# Recognition of a Streptomyces SsgA family protein by a minibinder

The target is the SsgA family sporulation/cell division regulator from Streptomyces buecherae.

Target sequence: MTTWTDRRTTFVFTPPSDDARAWAFELNALAAHLKREFPGAWTKPEEQLGPGHANGLSFEIRLPDGTWLRGLATQVRADSGAVSVMDATAREAAVLAVSLRDNFVPASNLIEFYSDLGVEIGRGPYPLPAQGSVEEIAAVLQEHLHTVDV

Starting binder sequence: GDEEVRELLEAFRHQLRRLRRLINLSDEELEEVNRERRERFRRPLTREELRRAYRALERIYRRAQRVYEADPEAFEEIREQVYQSLLASLNV

A model of the two together, with the target as the first chain:
């Protein structure tokens, strides 16, 4: 039985740590994906982010329940990157996670995740299940929060 | 090396200052920001959301400082995650 909370954190979705190029990641492809999957998505290309001058894509999407999810995709090296969703509950983050897993990355077993709460205590990343509904993935993320929100 | 970590930590301080300035906007100033955002079909900003963003970034910043000071080798294991947290904070 999953105990649901309103705890918010940043979740980060990445390729496997041992295969950083597994997504063949392109920011324009992500922008197109978000606009297809989330009508009304706002996206903005970013250049020279932070001290490493990364390229990125800022985005804001409206979730099925009407709430907003804001995020940033980053590309620190060619074809390698990550997708972050900020100030998100496990349920909200799971919507994007499943969208990426099923409709963006080349295969369903190519996502790991971590959270800022996990980073604070040195935990992560973890494999995202290759199957499962949005609700099942939300439960995985919620259980992660219970483990790391100390 | 040490210079790269110093630059990263300074970038955290810069972003924390930026978030604090946004938090300290008057209600009228924040509403003007939100009027412009609505015109572009963006999510509205709330002071509560900005405070959450500030606290979240500050916690990662403090963690990064403590890990680096205690064990620079352990810091290298989390460096990418810490950097990603900074980058994520840039989208307000």
């Amino acid at each position: 039985m999953t105990t649901w909370t309103d705890r918010r954190t940043t979740f980060v979705f990445t390729p496997p740590s041992d295969d950083a190029r597994a997504w063949a990641f392109e920011l324009n492809a992500l922008a197109a994906h978000l606009k297809r999957e989330f009508p009304g998505a706002w996206t903005k290309p970013e250049e020279q982010l932070g001290p490493g001058h990364a390229n990125g894509l800022s985005f804001e999407i409206r979730l099925p329940d009407g709430t907003w999810l804001r995020g940033l995709a980053t590309q620190v090296r060619a074809d390698s990157g990550a997708v972050s969703v900020m100030d998100a509950t496990a349920r909200e983050a799971a919507v994007l996670a499943v969208s990426l897993r099923d409709n963006f990355v080349p295969a369903s077993n190519l996502i790991e995740f971590y959270s800022d709460l996990g980073v604070e205590i040195g935990r992560g990343p973890y494999p995202l299940p290759a199957q499962g509904s949005v609700e099942e993935i939300a439960a995985v993320l919620q259980e992660h929060l219970h483990t790391v929100d100390v | 090396g040490d210079e790269e970590v110093r630059e990263l930590l300074e970038a955290f301080r810069h972003q924390l200052r930026r978030l604090r300035r946004l938090i300290n906007l008057s209600d009228e100033e924040l509403e003007e920001v939100n009027r412009e955002r609505r015109e572009r079909f963006r999510r509205p900003l709330t002071r509560e959301e900005l405070r959450r963003a500030y606290r979240a970034l500050e916690r990662i910043y403090r963690r990064a400082q403590r890990v680096y000071e205690a064990d620079p080798e352990a810091f290298e294991e989390i460096r990418e995650q810490v950097y990603q947290s900074l980058l994520a904070s840039l989208n307000v």

Every structure and effect described here is a computational prediction, and none has been confirmed by experiment.

## Helices 3 and 4 and the tail

For predicted binding to the target, p.Gln81Glu with p.Asn91Leu is very harmful. In binder helix 4, Glu81 rests against target Tyr114 and Val119 as glutamine does. In the binder's tail, Leu91 trades hydrogen bonds to target Arg70 and Gly71, and contact with Met86, for packing against Ser58 and Leu72. Neither replacement can be blamed alone, and the starting sequence remains the working design.

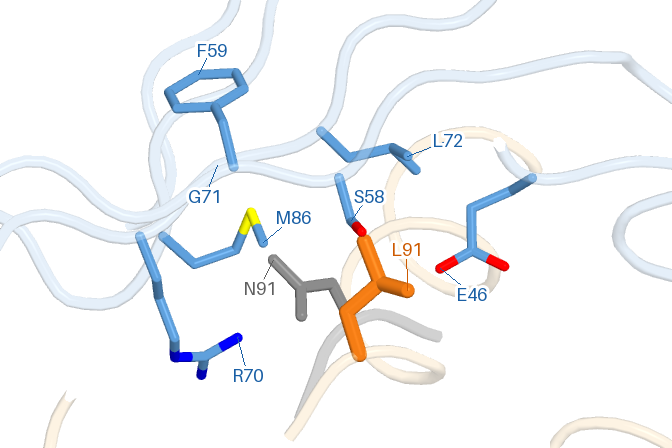
The p.Asn91Leu site, with the old side chain gray, the new one orange, and target residues including Ser58, Gly71 and Leu72 blue. Each close-up shows one of several predicted models, with close polar atoms joined by dashes; the description keeps to bonds found in a majority of the models.

Applied to this binder, p.Arg59Ala with p.Val82Trp is predicted to be roughly neutral. Alanine removes a salt bridge from helix 3 to target Glu120, while the larger Trp82 in helix 4 settles against target Val119. Either the bridge is dispensable or the new packing offsets its loss. The pair is not retained.

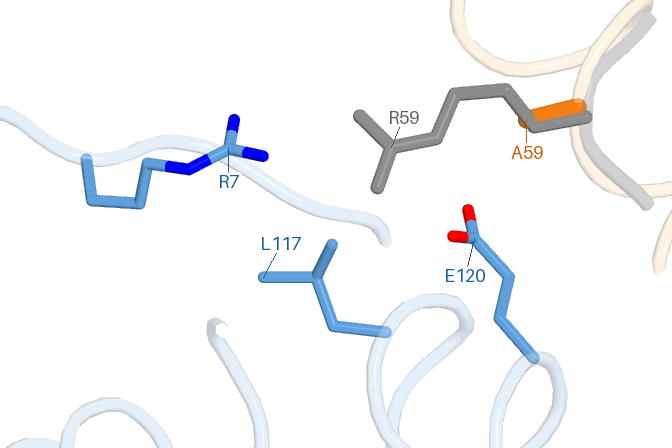
The p.Arg59Ala site with target Arg7, Leu117 and Glu120.

## The loop between helices 2 and 3

The variant carrying p.Arg43Gln and p.Leu45Val outperforms the working design in modelled binding. Binder Arg43 forms a salt bridge with target Glu60 but lies near the like charge of target Arg70. Neutral Gln43 keeps the backbone hydrogen bond to Glu60 and the packing against target Trp68, and its backbone also bonds to Arg70, which binder Val45 only grazes. Relief of repulsion is a plausible reason, although the two replacements are not separated. Both enter the working design.

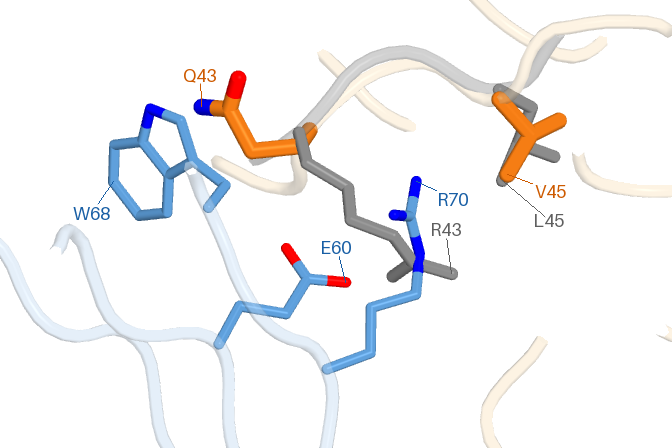
Replacements p.Arg43Gln and p.Leu45Val with target Glu60, Trp68 and Arg70.

Together, p.Phe41Leu and p.Arg42Met are expected to leave the binder about as potent as the working design. Binder position 41 stays peripheral, and Met42 preserves packing against target Trp42 while giving up the salt bridge to Glu60. That bridge appears expendable, perhaps because binder Arg37 also pairs with Glu60. Neither replacement is kept.

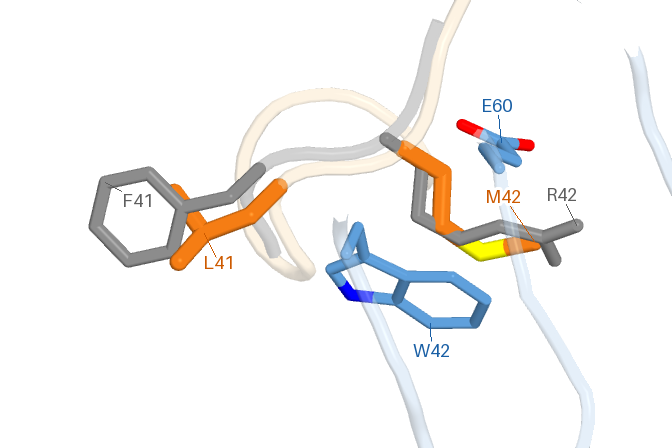
Replacements p.Arg42Met and p.Phe41Leu with target Trp42 and Glu60.

## Helix 4, the tail and helix 1

Introducing p.Tyr83Phe and p.Ser85Asn decreases predicted affinity. Lacking a hydroxyl, binder Phe83 still lies against target Pro51 but loses hydrogen bonds to the backbone of Leu49 and Gly52. Also in helix 4, Asn85 touches target Asp116 without serine's hydrogen bond. Packing seems a poor substitute for polar bonding at one or both sites, and the variant is set aside.

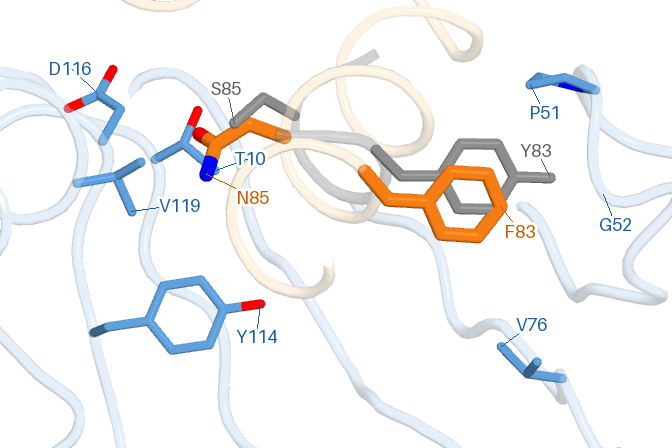
Replacements p.Tyr83Phe and p.Ser85Asn with target residues including Pro51, Gly52 and Asp116.

For computed binding, p.Ala11Lys with p.Ser85Arg is strongly harmful. In helix 1, lysine loses alanine's contact with target Pro51. Binder Arg85 forms a salt bridge with target Asp116 and a hydrogen bond to Thr10, yet these do not rescue the variant, which is dropped. A long side chain may fit poorly where serine already reaches its partner.

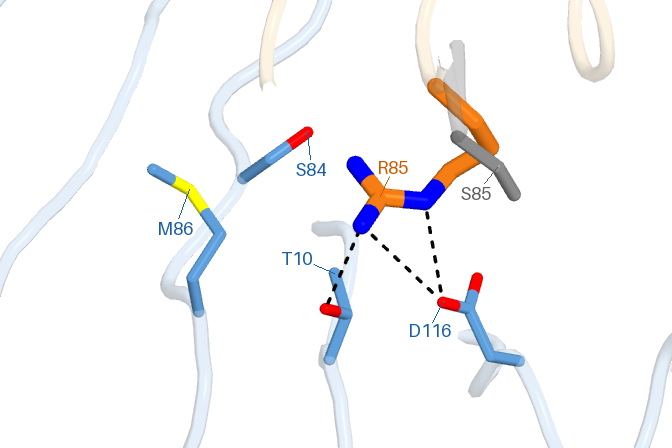
The p.Ser85Arg site with target Thr10, Ser84, Met86 and Asp116.

The pair p.Ser85Tyr and p.Ala88Arg is predicted to be highly detrimental. Binder Tyr85 hydrogen-bonds to target Glu120 instead of Asp116. Binder Arg88 abandons alanine's contact with target Met86 to meet Thr10 and pair with Asp116. The distant bridge from binder Arg37 to target Glu60 also disappears, suggesting that bulk on helix 4 disturbs how the binder sits. The working design stands.

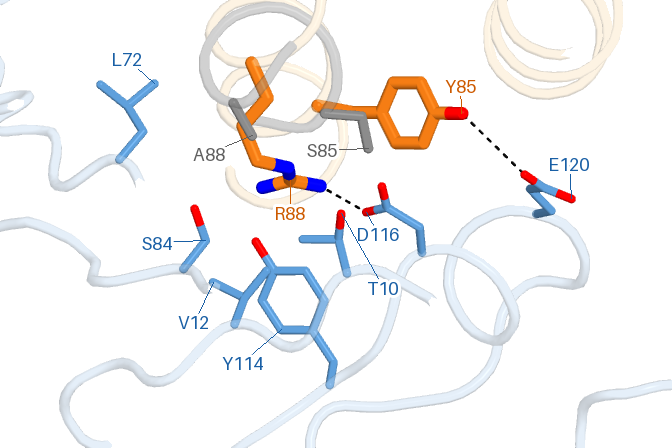
Replacements p.Ala88Arg and p.Ser85Tyr with target residues including Thr10, Asp116 and Glu120.

With p.Ile23Val and p.Asn91Pro, the binder outperforms the working design in predicted binding. Position 23, in helix 1, makes no lasting target contact with either side chain. In the tail, Pro91 gives up asparagine's hydrogen bonds to the target backbone at Phe59 and Gly71 and rests against Ser58, while binder Leu90 gains contact with target Leu49. Proline's restricted backbone may help seat the end of helix 4, though a contribution from Val23 cannot be excluded. Both are carried forward.

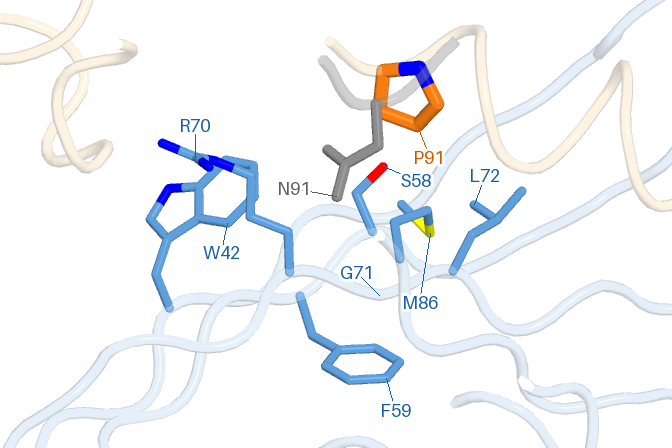
The p.Asn91Pro site with target residues including Ser58, Phe59 and Gly71.

## Helix 3 and its surroundings

Combining p.Ile60Lys and p.Gln81Val is expected to render the binder far less potent. In helix 3, Lys60 exchanges packing against target Asp116 and Val119 for a salt bridge to Asp116. In helix 4, the shorter Val81 scarcely reaches target Tyr114 and Val119. Both uncover the patch around Val119, a loss that an ion pair apparently cannot repay, and neither is adopted.

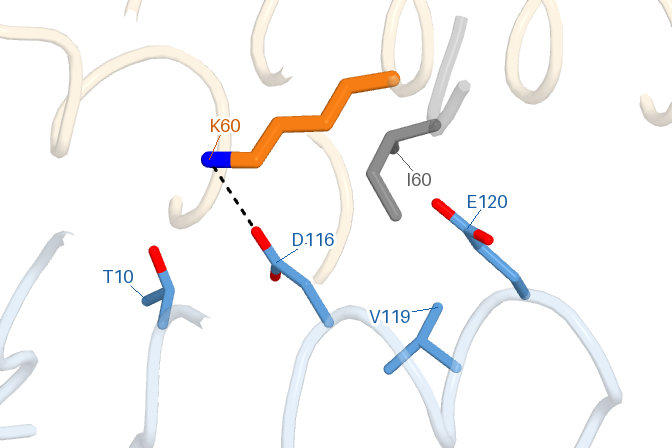
The p.Ile60Lys site with target Thr10, Asp116, Val119 and Glu120.

Introducing p.Glu7Leu and p.Arg52Glu sharply decreases modelled affinity. Position 7, in helix 1, only brushes target Pro51 before and after. In helix 3, Glu52 loses arginine's packing against target Arg8 and its salt bridge to Asp87, leaving two acids near each other. Charge reversal is the likelier cause, and the pair is discarded.

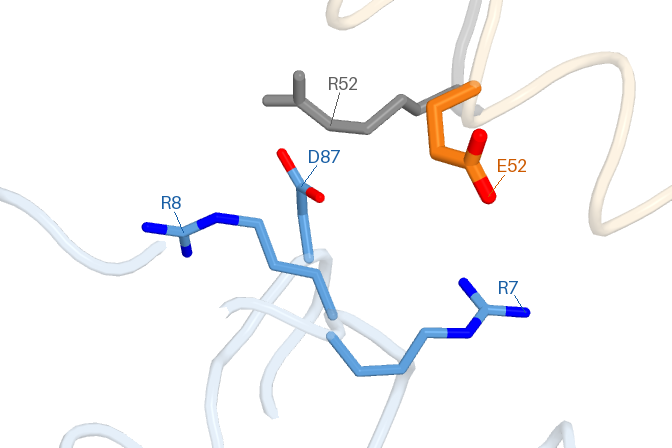
The p.Arg52Glu site with target Arg7, Arg8 and Asp87.

For predicted binding, p.Phe41Asn with p.Arg59Phe is harmful. Binder loop residue 41 shifts its marginal contact from target Trp42 to Trp68, and binder Phe59 loses the bridge to target Glu120. Since the Ala59 variant tolerates losing that bridge, these contacts do not clearly explain the decline. The working design is unchanged.

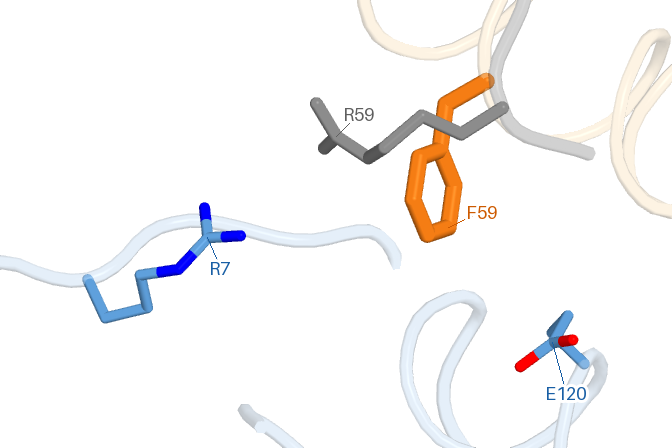
The p.Arg59Phe site with target Arg7 and Glu120.

## Across helix 4 and the central loop

Applied together, p.Ser85Asn and p.Leu87Tyr are predicted to be severely detrimental. Binder Asn85 again forfeits the hydrogen bond to target Asp116. Binder Tyr87 bonds to the backbone of target Leu49 but loses leucine's packing against Leu49 and Thr74. The decline exceeds that of the earlier Asn85 variant, hinting that this aliphatic packing matters. Neither is retained.

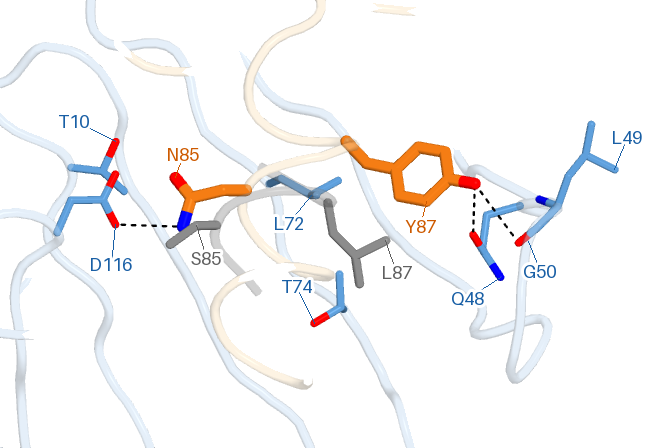
Replacements p.Leu87Tyr and p.Ser85Asn with target residues including Leu49, Thr74 and Asp116.

The variant bearing p.Gln43Glu and p.Arg63Gln underperforms the working design in computed binding. In the loop, Glu43 bonds to target Trp68 and Arg70 but loses its backbone bond to Glu60. In helix 3, Gln63 keeps arginine's contacts with target Glu120. Both replacements make the binder more negative near target acids, which may explain the result. They are set aside.

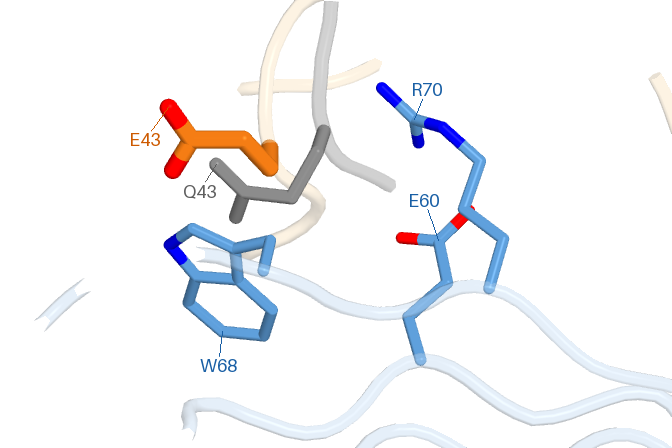
The p.Gln43Glu site with target Glu60, Trp68 and Arg70.

Replacements p.Glu80Lys and p.Gln84Ile are expected to render the binder much less potent. In helix 4, Lys80 gains a hydrogen bond to target Ser80. Binder Ile84 packs against target Val12, Val76 and Ala82 but cannot reproduce glutamine's hydrogen bonds to target Thr74 and Ser84. Those hydroxyls probably need a polar partner, and the variant is dropped.

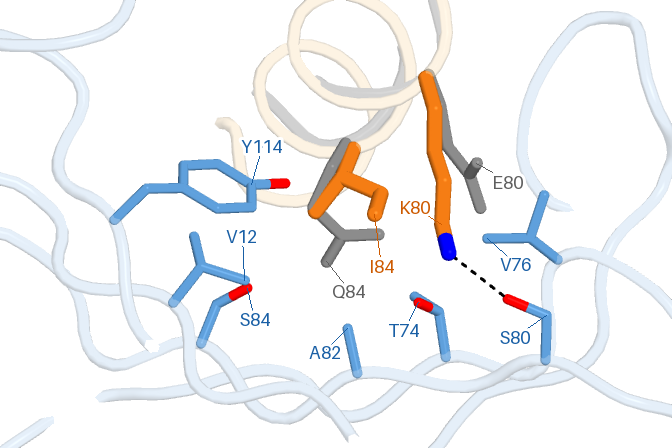
Replacements p.Gln84Ile and p.Glu80Lys with target residues including Val12, Thr74, Ser80 and Ser84.

Introducing p.Val45Lys and p.Gln81Glu leaves predicted affinity essentially unchanged. In the loop, Lys45 lies against target Arg70 despite their like charges, while binder Glu81 keeps contact with target Tyr114 but not Val119. Tolerance of Glu81 here points to Leu91 as the liability in the first variant, although the backgrounds differ. The pair is not adopted.

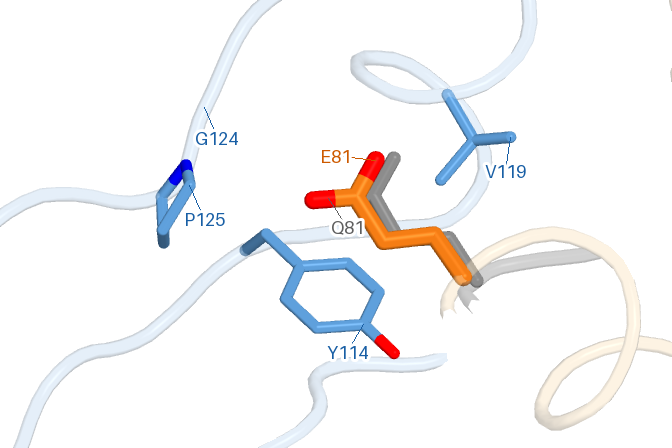
The p.Gln81Glu site with target Tyr114, Val119, Gly124 and Pro125.

## The whole interface

The best design carries p.Ile23Val, p.Arg43Gln, p.Leu45Val and p.Asn91Pro. It is predicted to bind far better than the starting binder, with a confidently modelled interface.

Final binder sequence: GDEEVRELLEAFRHQLRRLRRLVNLSDEELEEVNRERRERFRQPVTREELRRAYRALERIYRRAQRVYEADPEAFEEIREQVYQSLLASLPV

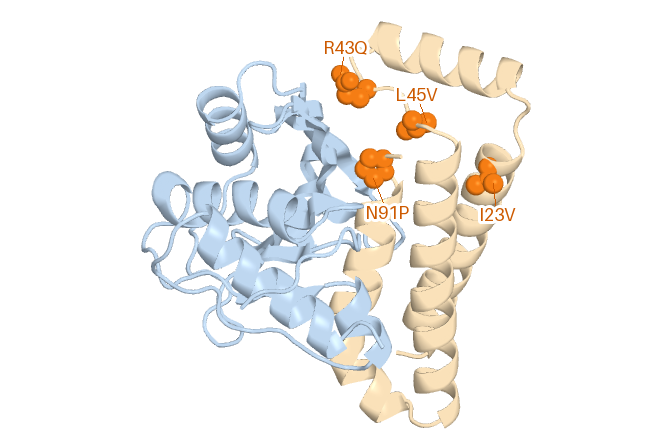
The final complex, with the target pale blue, the binder pale orange and side chains that differ from the start as orange spheres.

Because all replacements come in pairs, preferences at single positions remain inferences. On binder helix 4, the predictions favor specific hydrogen bonds: Tyr83 to the target backbone at Gly52, Gln84 to target Thr74 and Ser84, and a small Ser85 to target Asp116. Alongside these, they favor aliphatic Leu87 against target Leu49 and compact Ala88 against target Met86. On helix 3, they favor positive Arg52 beside target Asp87 and nonpolar Ile60 against target Val119. Neutral Gln43 suits the loop between the target's oppositely charged Glu60 and Arg70, and Pro91 suits the tail.

The predictions disfavor bulk at binder positions 85 and 88, acids at 43 and 52, the removal of hydrogen-bonding groups at 83 and 84, and new polar contacts bought at the expense of packing at 60 and 87.